User: The target is a bacterial protein containing an HxlR-type helix-turn-helix domain. Its sequence is: MDVTTLEAPSLEAPSLEAADRADAVPDIVHSPGACRVIGDILSRVGDKWSMLVVMTLLEGDRHFNELKRAIDGISQQMLSRTLRALERDGLVVRTVHASVPVRVEYALSDLGRSLSRPVKELGAWAFANRPAIEESRSVFDRREGD

The starting design is a 63-residue minibinder: SVEEEFIRELNDILARANSGEISKKEGRGLIRKAAIKVYATAPDEVSPEVLLYAFHVFLSLLN

Predicted starting complex, target first:
Amino acid sequence: MDVTTLEAPSLEAPSLEAADRADAVPDIVHSPGACRVIGDILSRVGDKWSMLVVMTLLEGDRHFNELKRAIDGISQQMLSRTLRALERDGLVVRTVHASVPVRVEYALSDLGRSLSRPVKELGAWAFANRPAIEESRSVFDRREGD
Amino acid sequence: SVEEEFIRELNDILARANSGEISKKEGRGLIRKAAIKVYATAPDEVSPEVLLYAFHVFLSLLN
Repeated sequence: MDVTTLEAPSLEAPSLEAADRADAVPDIVHSPGACRVIGDILSRVGDKWSMLVVMTLLEGDRHFNELKRAIDGISQQMLSRTLRALERDGLVVRTVHASVPVRVEYALSDLGRSLSRPVKELGAWAFANRPAIEESRSVFDRREGD
Repeated sequence: SVEEEFIRELNDILARANSGEISKKEGRGLIRKAAIKVYATAPDEVSPEVLLYAFHVFLSLLN
């Protein structure tokens, strides 16, 4: 009997399962903070400036003006807003260096870097299924139009 | 269309990086520049799933 394969089943120890899930899990799942965090992360992936900032910071830490130069077309106000949002979500770390003149450096946090794998997998899924998604949208839109 | 051209460019960059014709760092730079250009000139012409694919292709060259 192969123990390794069977016992890892989250099915037994974790979540204890349906009964405990009914009592504890609803509180955890219903947590407004947890739901908001998930929604905020998904929104970052859909935000063009956030994605471009993250792409740029994955190549190395940058000062504000370096980011602005790297991302053609972004305004100073939009870059500041984007970095503030990413910092608020804990994805970017803002460091002030006590130099003359003062330098502000932006880097991905460990949390921000950890998004690479799930985003990579989601992108693969989304693109592989793009034809089916577009077909479904077309069928739906045709029905809504008549 | 802009979107089809963008996908074709992403796939070309990925293939060239995977074959060693360009380095992974060069590939990442080209992908980032292509995405920046599309966002700057035709942001509404590219669906969300294709933008996510661009990010996926970029991440695949990070190693």

What site does it occupy?

Expert: A mostly helical surface. One part runs from target Lys48 to Glu59, with Ile71 and Asp72 in a nearby loop, and the other runs from Ser116 to Arg137. The binder's helix 2 faces the first part, helix 1 reaches the second, and helix 3 spans both. All structures and binding effects here are computed from modelled interfaces, not measured.

User: Each round is compared with the baseline, the best design so far. What does the mutation I36M do?

Expert: I36M is predicted to be neutral. Binder Ile36, on helix 2, rests against target Leu52, Ile71 and Asp72, and methionine reaches the same residues. Either a branched or a flexible hydrophobic side chain seems to serve here. Ile36 stays.

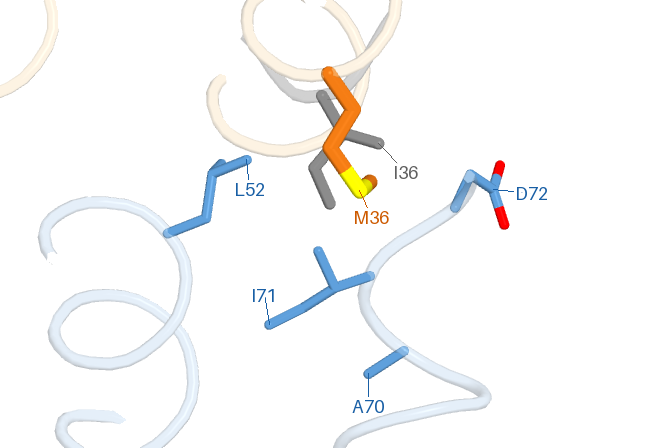
I36M beside target Leu52, Ala70, Ile71 and Asp72, with the old side chain gray, the new one orange and target residues blue. Each close-up shows one of several predicted models, with close polar atoms joined by dashes; the description keeps to bonds found in a majority of the models.

User: What about F55L, on helix 3?

Expert: The predicted effect is neutral, so Phe55 remains. The binder's ring touches target Met51, Val54, Met55, Leu58 and Val119. The smaller leucine gives up Val54 and Leu58 but keeps the others, which suggests that those lost contacts contribute little.

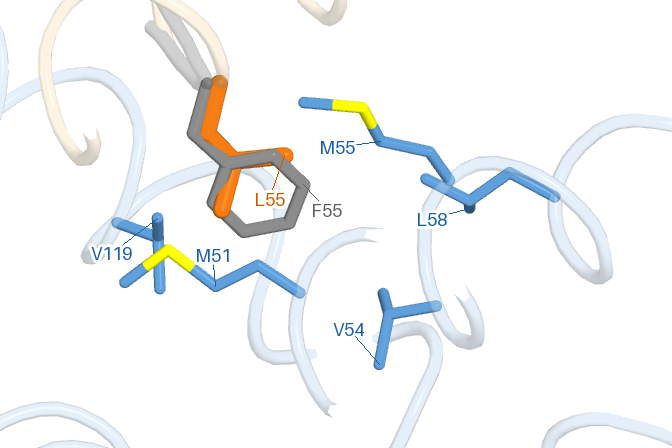
F55L with target Met51, Val54, Met55, Leu58 and Val119.

User: How does L59F fare?

Expert: L59F is predicted to stabilize the complex, and it enters the baseline. Binder Leu59, on helix 3, meets target Ser116, Val119 and Lys120. Phenylalanine keeps these and also reaches Met51 and Leu58, although binder Leu62 loses its own contact with Leu58. The larger ring probably fills the hydrophobic space between the target helices more completely.

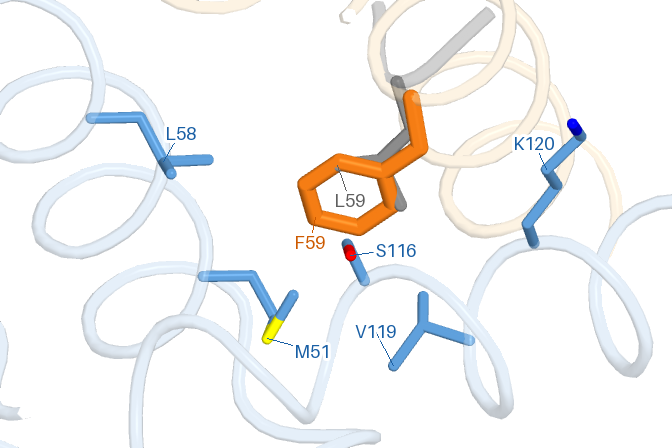
L59F among target Met51, Leu58, Ser116, Val119 and Lys120.

User: And F55Y on that baseline?

Expert: Its predicted effect is positive, and it is carried forward with L59F. In this background binder Phe55 lies against target Met51, Met55 and Val119, and so does tyrosine. The mutation preserves the ring and adds a hydroxyl, but no new hydrogen bond appears, so the contacts leave the gain unexplained.

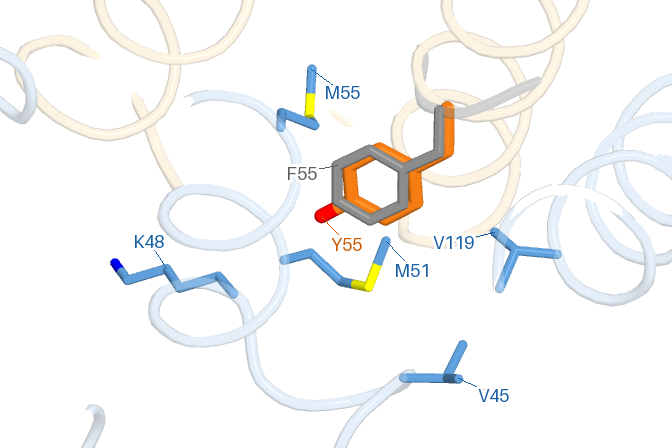
F55Y with target Val45, Lys48, Met51, Met55 and Val119.

User: What happens with E49S?

Expert: E49S is predicted to be strongly deleterious. Binder Glu49, on helix 3, forms a salt bridge with target Arg137 and lies along Ala126, Arg130 and Ile133. Serine makes no lasting contact, and binder Val50 and Leu52 lose touch with target Arg130 and Ala126, respectively. Glutamate's charge and reach may both matter, and it stays.

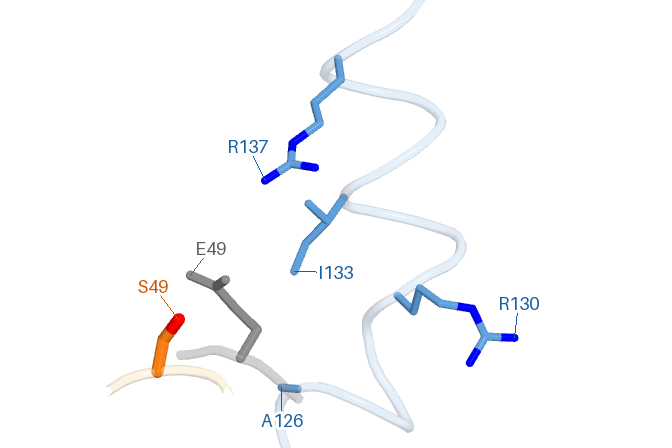
E49S near target Ala126, Arg130, Ile133 and Arg137.

User: What does F59Y do?

Expert: It is predicted to destabilize the complex greatly, so the binder keeps Phe59. Both rings contact target Met51, Leu58, Ser116, Val119 and Lys120, so the contacts alone do not explain the loss. One possibility is that the hydroxyl is buried in a largely nonpolar space without a hydrogen-bond partner to replace water.

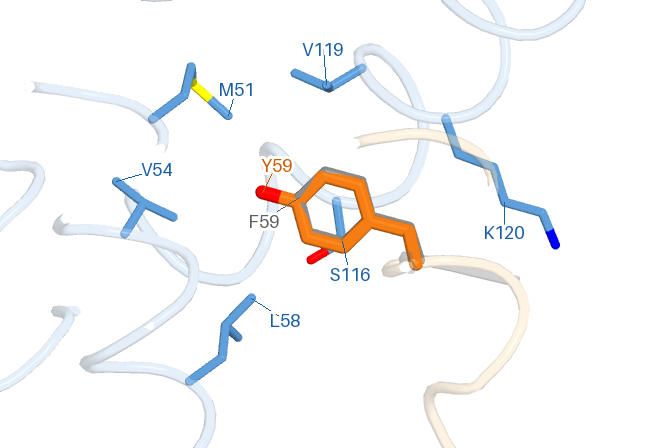
F59Y among target Met51, Val54, Leu58, Ser116, Val119 and Lys120.

User: How about R28Y, on helix 2?

Expert: The predicted effect is negative. Binder Arg28 leans on target Glu59 and forms a salt bridge with it. Tyrosine keeps the contact but cannot pair charges. Binder Arg32 picks up a bridge to Glu59, apparently without making up the difference, while binder Glu49 loses contact with target Ala126. Arg28 is retained.

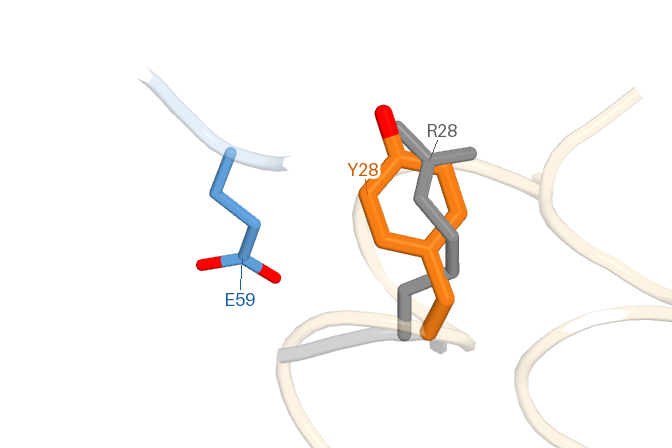
R28Y beside target Glu59.

User: What is the prediction for F59W?

Expert: A large negative effect is predicted, and Phe59 stays in the binder. Tryptophan retains all of phenylalanine's partners and adds target Val54 and Met55. Touching more residues need not mean fitting better: the bulky indole may crowd the space or bury its polar NH unfavorably.

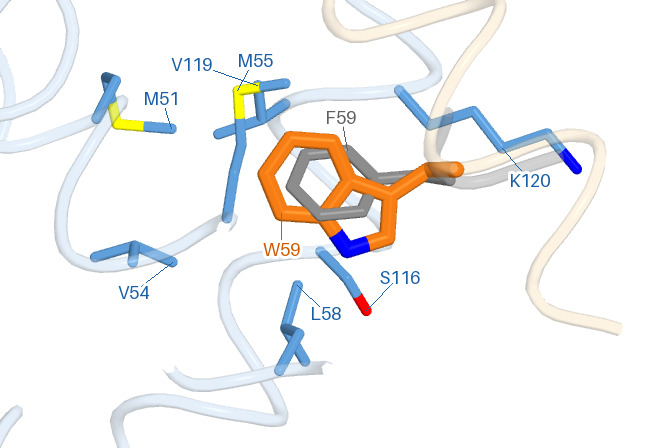
F59W with target Met51, Val54, Met55, Leu58, Ser116, Val119 and Lys120.

User: And L52I, on the binder's helix 3?

Expert: L52I is predicted to be highly deleterious and is dropped. Binder Leu52 nestles against target Leu122 and Ala126, whereas isoleucine holds only Leu122. Binder Glu49 also loses Ala126. The side chains are the same size, so shape is the likely cause, with isoleucine branching closer to the backbone.

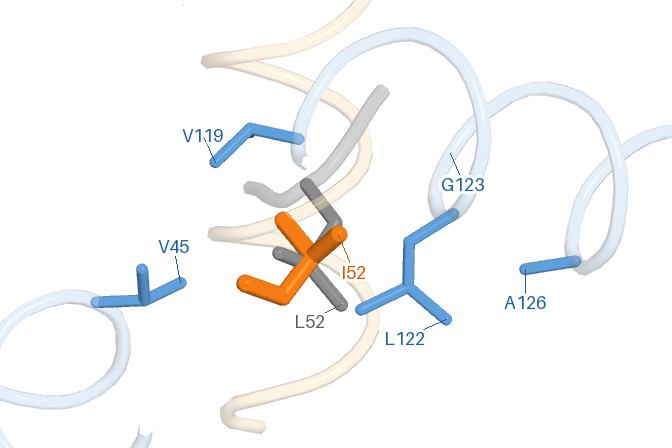
L52I with target Val45, Val119, Leu122, Gly123 and Ala126.

User: What comes of F59S?

Expert: F59S is predicted to destabilize the complex severely, and the baseline stands. The variant cannot be placed reliably on the target, so its contacts are unknown. A small polar serine presumably cannot replace the binder ring that spans target Met51, Leu58, Ser116, Val119 and Lys120.

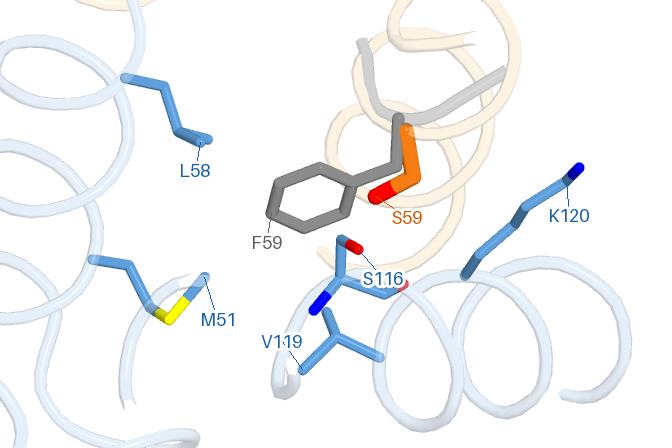
F59S laid onto the earlier design's pose, with target Met51, Leu58, Ser116, Val119 and Lys120.

User: How does R32K compare with the baseline?

Expert: It is predicted to be neutral. Binder Arg32, on helix 2, lies across target Met55 and Thr56. Lysine does likewise and adds a hydrogen bond to Thr56, while binder Arg28 loses its close packing against target Glu59. These changes may offset each other. Arg32 remains.

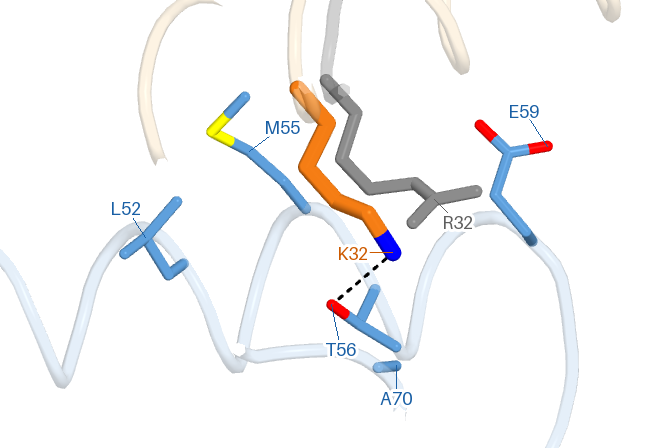
R32K near target Leu52, Met55, Thr56, Glu59 and Ala70.

User: What about A35L?

Expert: A35L is predicted to be beneficial, and it joins L59F and F55Y in the baseline. Binder Ala35, on helix 2, only grazes target Leu52. Leucine settles against both Leu52 and Met55, though binder Ile36 loses target Ile71. The longer side chain probably covers hydrophobic surface beyond alanine's reach.

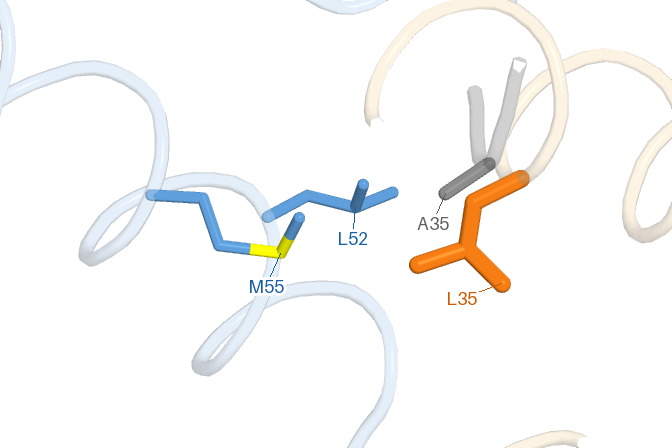
A35L beside target Leu52 and Met55.

User: What does I7W do on helix 1?

Expert: The predicted effect is negative, so Ile7 is kept. Binder Ile7 sits against target Phe127, and tryptophan has the same partner with nothing added. The contacts offer no clear cause, though the larger ring may be harder to accommodate.

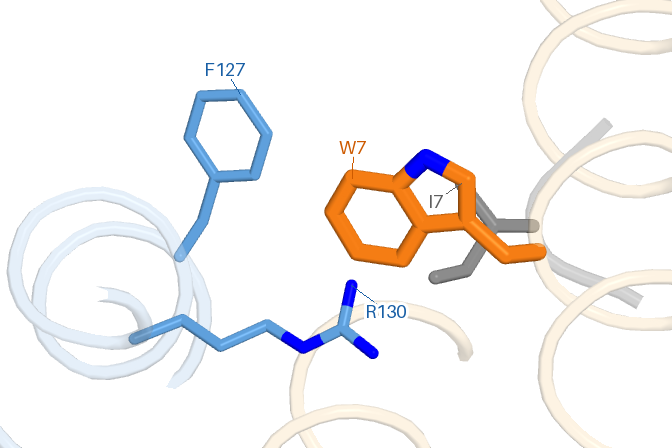
I7W with target Phe127 and Arg130.

User: And the charge reversal K33E?

Expert: Essentially no change in binding is predicted. Binder Lys33, on helix 2, has no persistent target partner, and glutamate merely brushes target Ala70. The position seems too peripheral for its charge to matter much, and Lys33 stays.

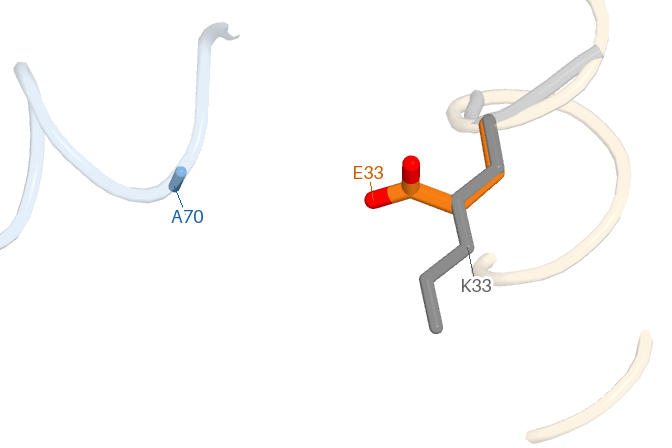
K33E near target Ala70.

User: How does E3Y turn out?

Expert: E3Y is predicted to be strongly destabilizing and is not adopted. Binder Glu3, on helix 1, forms a salt bridge with target Arg130 while sitting near the like-charged Glu134. Tyrosine only skims Arg130. Binder Glu49 also loses target Ala126 and Ile133, and binder Val50 loses Arg130. The cost could come from the missing bridge, the disturbed neighbors or both.

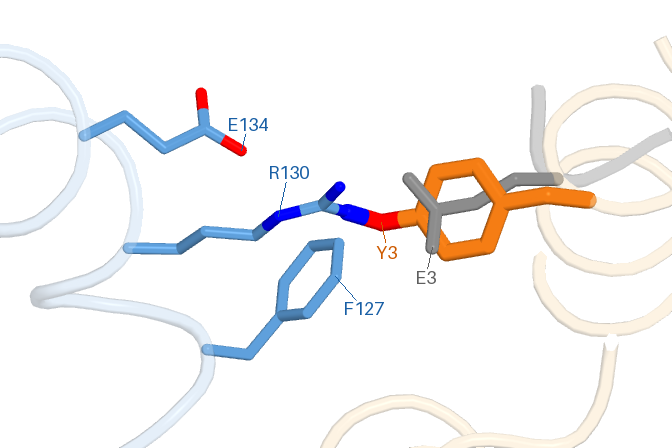
E3Y with target Phe127, Arg130 and Glu134.

User: What does F59S do now that the baseline includes A35L?

Expert: Its predicted effect is again strongly negative, and the binder retains Phe59. Of the ring's partners, serine keeps only target Lys120. Binder Tyr55 gains target Leu58 and Ser116, and binder Ile36 regains Ile71, but binder Arg32 leaves target Met55 and Thr56, and binder Glu49 leaves Arg130. The interface appears to shift without making up for the missing ring.

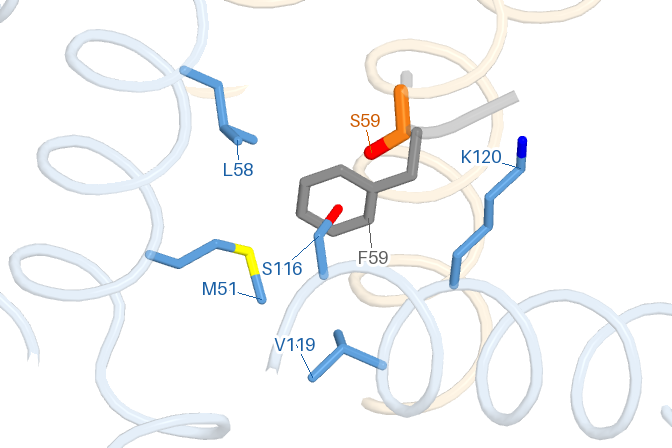
F59S among target Met51, Leu58, Ser116, Val119 and Lys120.

User: What about E3Q?

Expert: E3Q is predicted to be neutral, leaving Glu3 in the binder. Glutamine makes only glancing contact with target Arg130 and Glu134. It removes both the salt bridge to the former and the likely repulsion from the latter, which may cancel out. Since the bridge is dispensable here, tyrosine's penalty more plausibly reflects its bulk and the disturbed neighboring contacts.

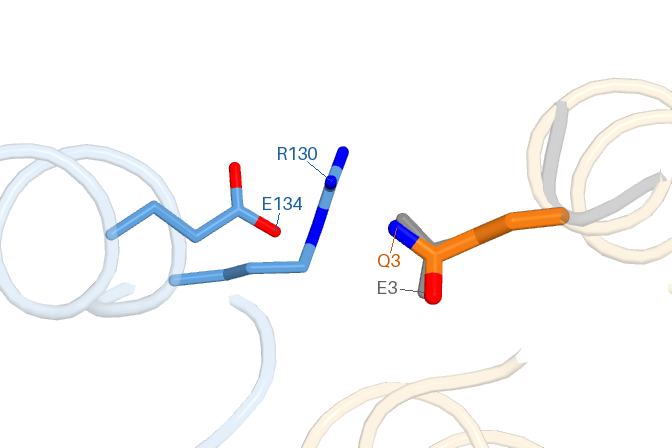
E3Q beside target Arg130 and Glu134.

User: And K25Y?

Expert: The mutation is predicted to neither stabilize nor destabilize the complex appreciably. Binder Lys25, on helix 2, has a salt bridge with target Glu59, and tyrosine rests against that residue instead. The new contact may compensate, or the bridge may matter little while binder Arg28 also pairs with Glu59. Lys25 stays.

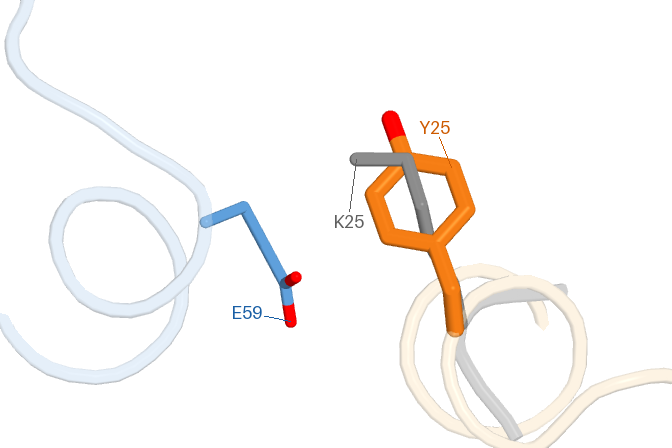
K25Y beside target Glu59.

User: Which design is best overall?

Expert: The one carrying A35L, F55Y and L59F: SVEEEFIRELNDILARANSGEISKKEGRGLIRKALIKVYATAPDEVSPEVLLYAYHVFFSLLN

It is predicted to bind far better than the starting design, and its interface is modelled with confidence.

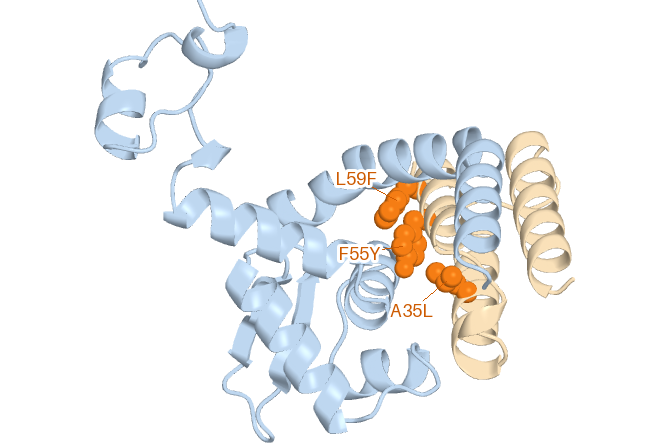
The whole final complex, with the target pale blue, the binder pale orange and the side chains changed by A35L, F55Y and L59F as orange spheres.

User: What does this target want from a binder?

Expert: The predictions favor a closely fitted hydrophobic center on the binder's helix 3. Position 59 prefers phenylalanine, reaching from target Met51 and Leu58 to Val119. Leucine does less well there, and serine, tyrosine and tryptophan do far worse. Binder position 55 favors tyrosine over phenylalanine against target Met51, Met55 and Val119. Position 52 favors leucine against target Leu122 and Ala126, where even isoleucine is costly.

On helix 2, the predictions favor leucine at position 35, covering target Leu52 and Met55. Binder position 36 accepts isoleucine or methionine, position 32 accepts arginine or lysine, and positions 25 and 33 tolerate the mutations tried. Binder Tyr39, Tyr53, Phe58 and His56 also line the interface, the last with a hydrogen bond to the backbone of target Lys120, but their preferences are untested.

Around that center, the predictions favor keeping binder Glu49 paired with target Arg137 and binder Arg28 with target Glu59. On helix 1, they favor glutamate or glutamine at position 3 and isoleucine at position 7. They argue against bulky aromatics at those two positions, against breaking the Glu49 or Arg28 salt bridges, and against shrinking or enlarging Phe59.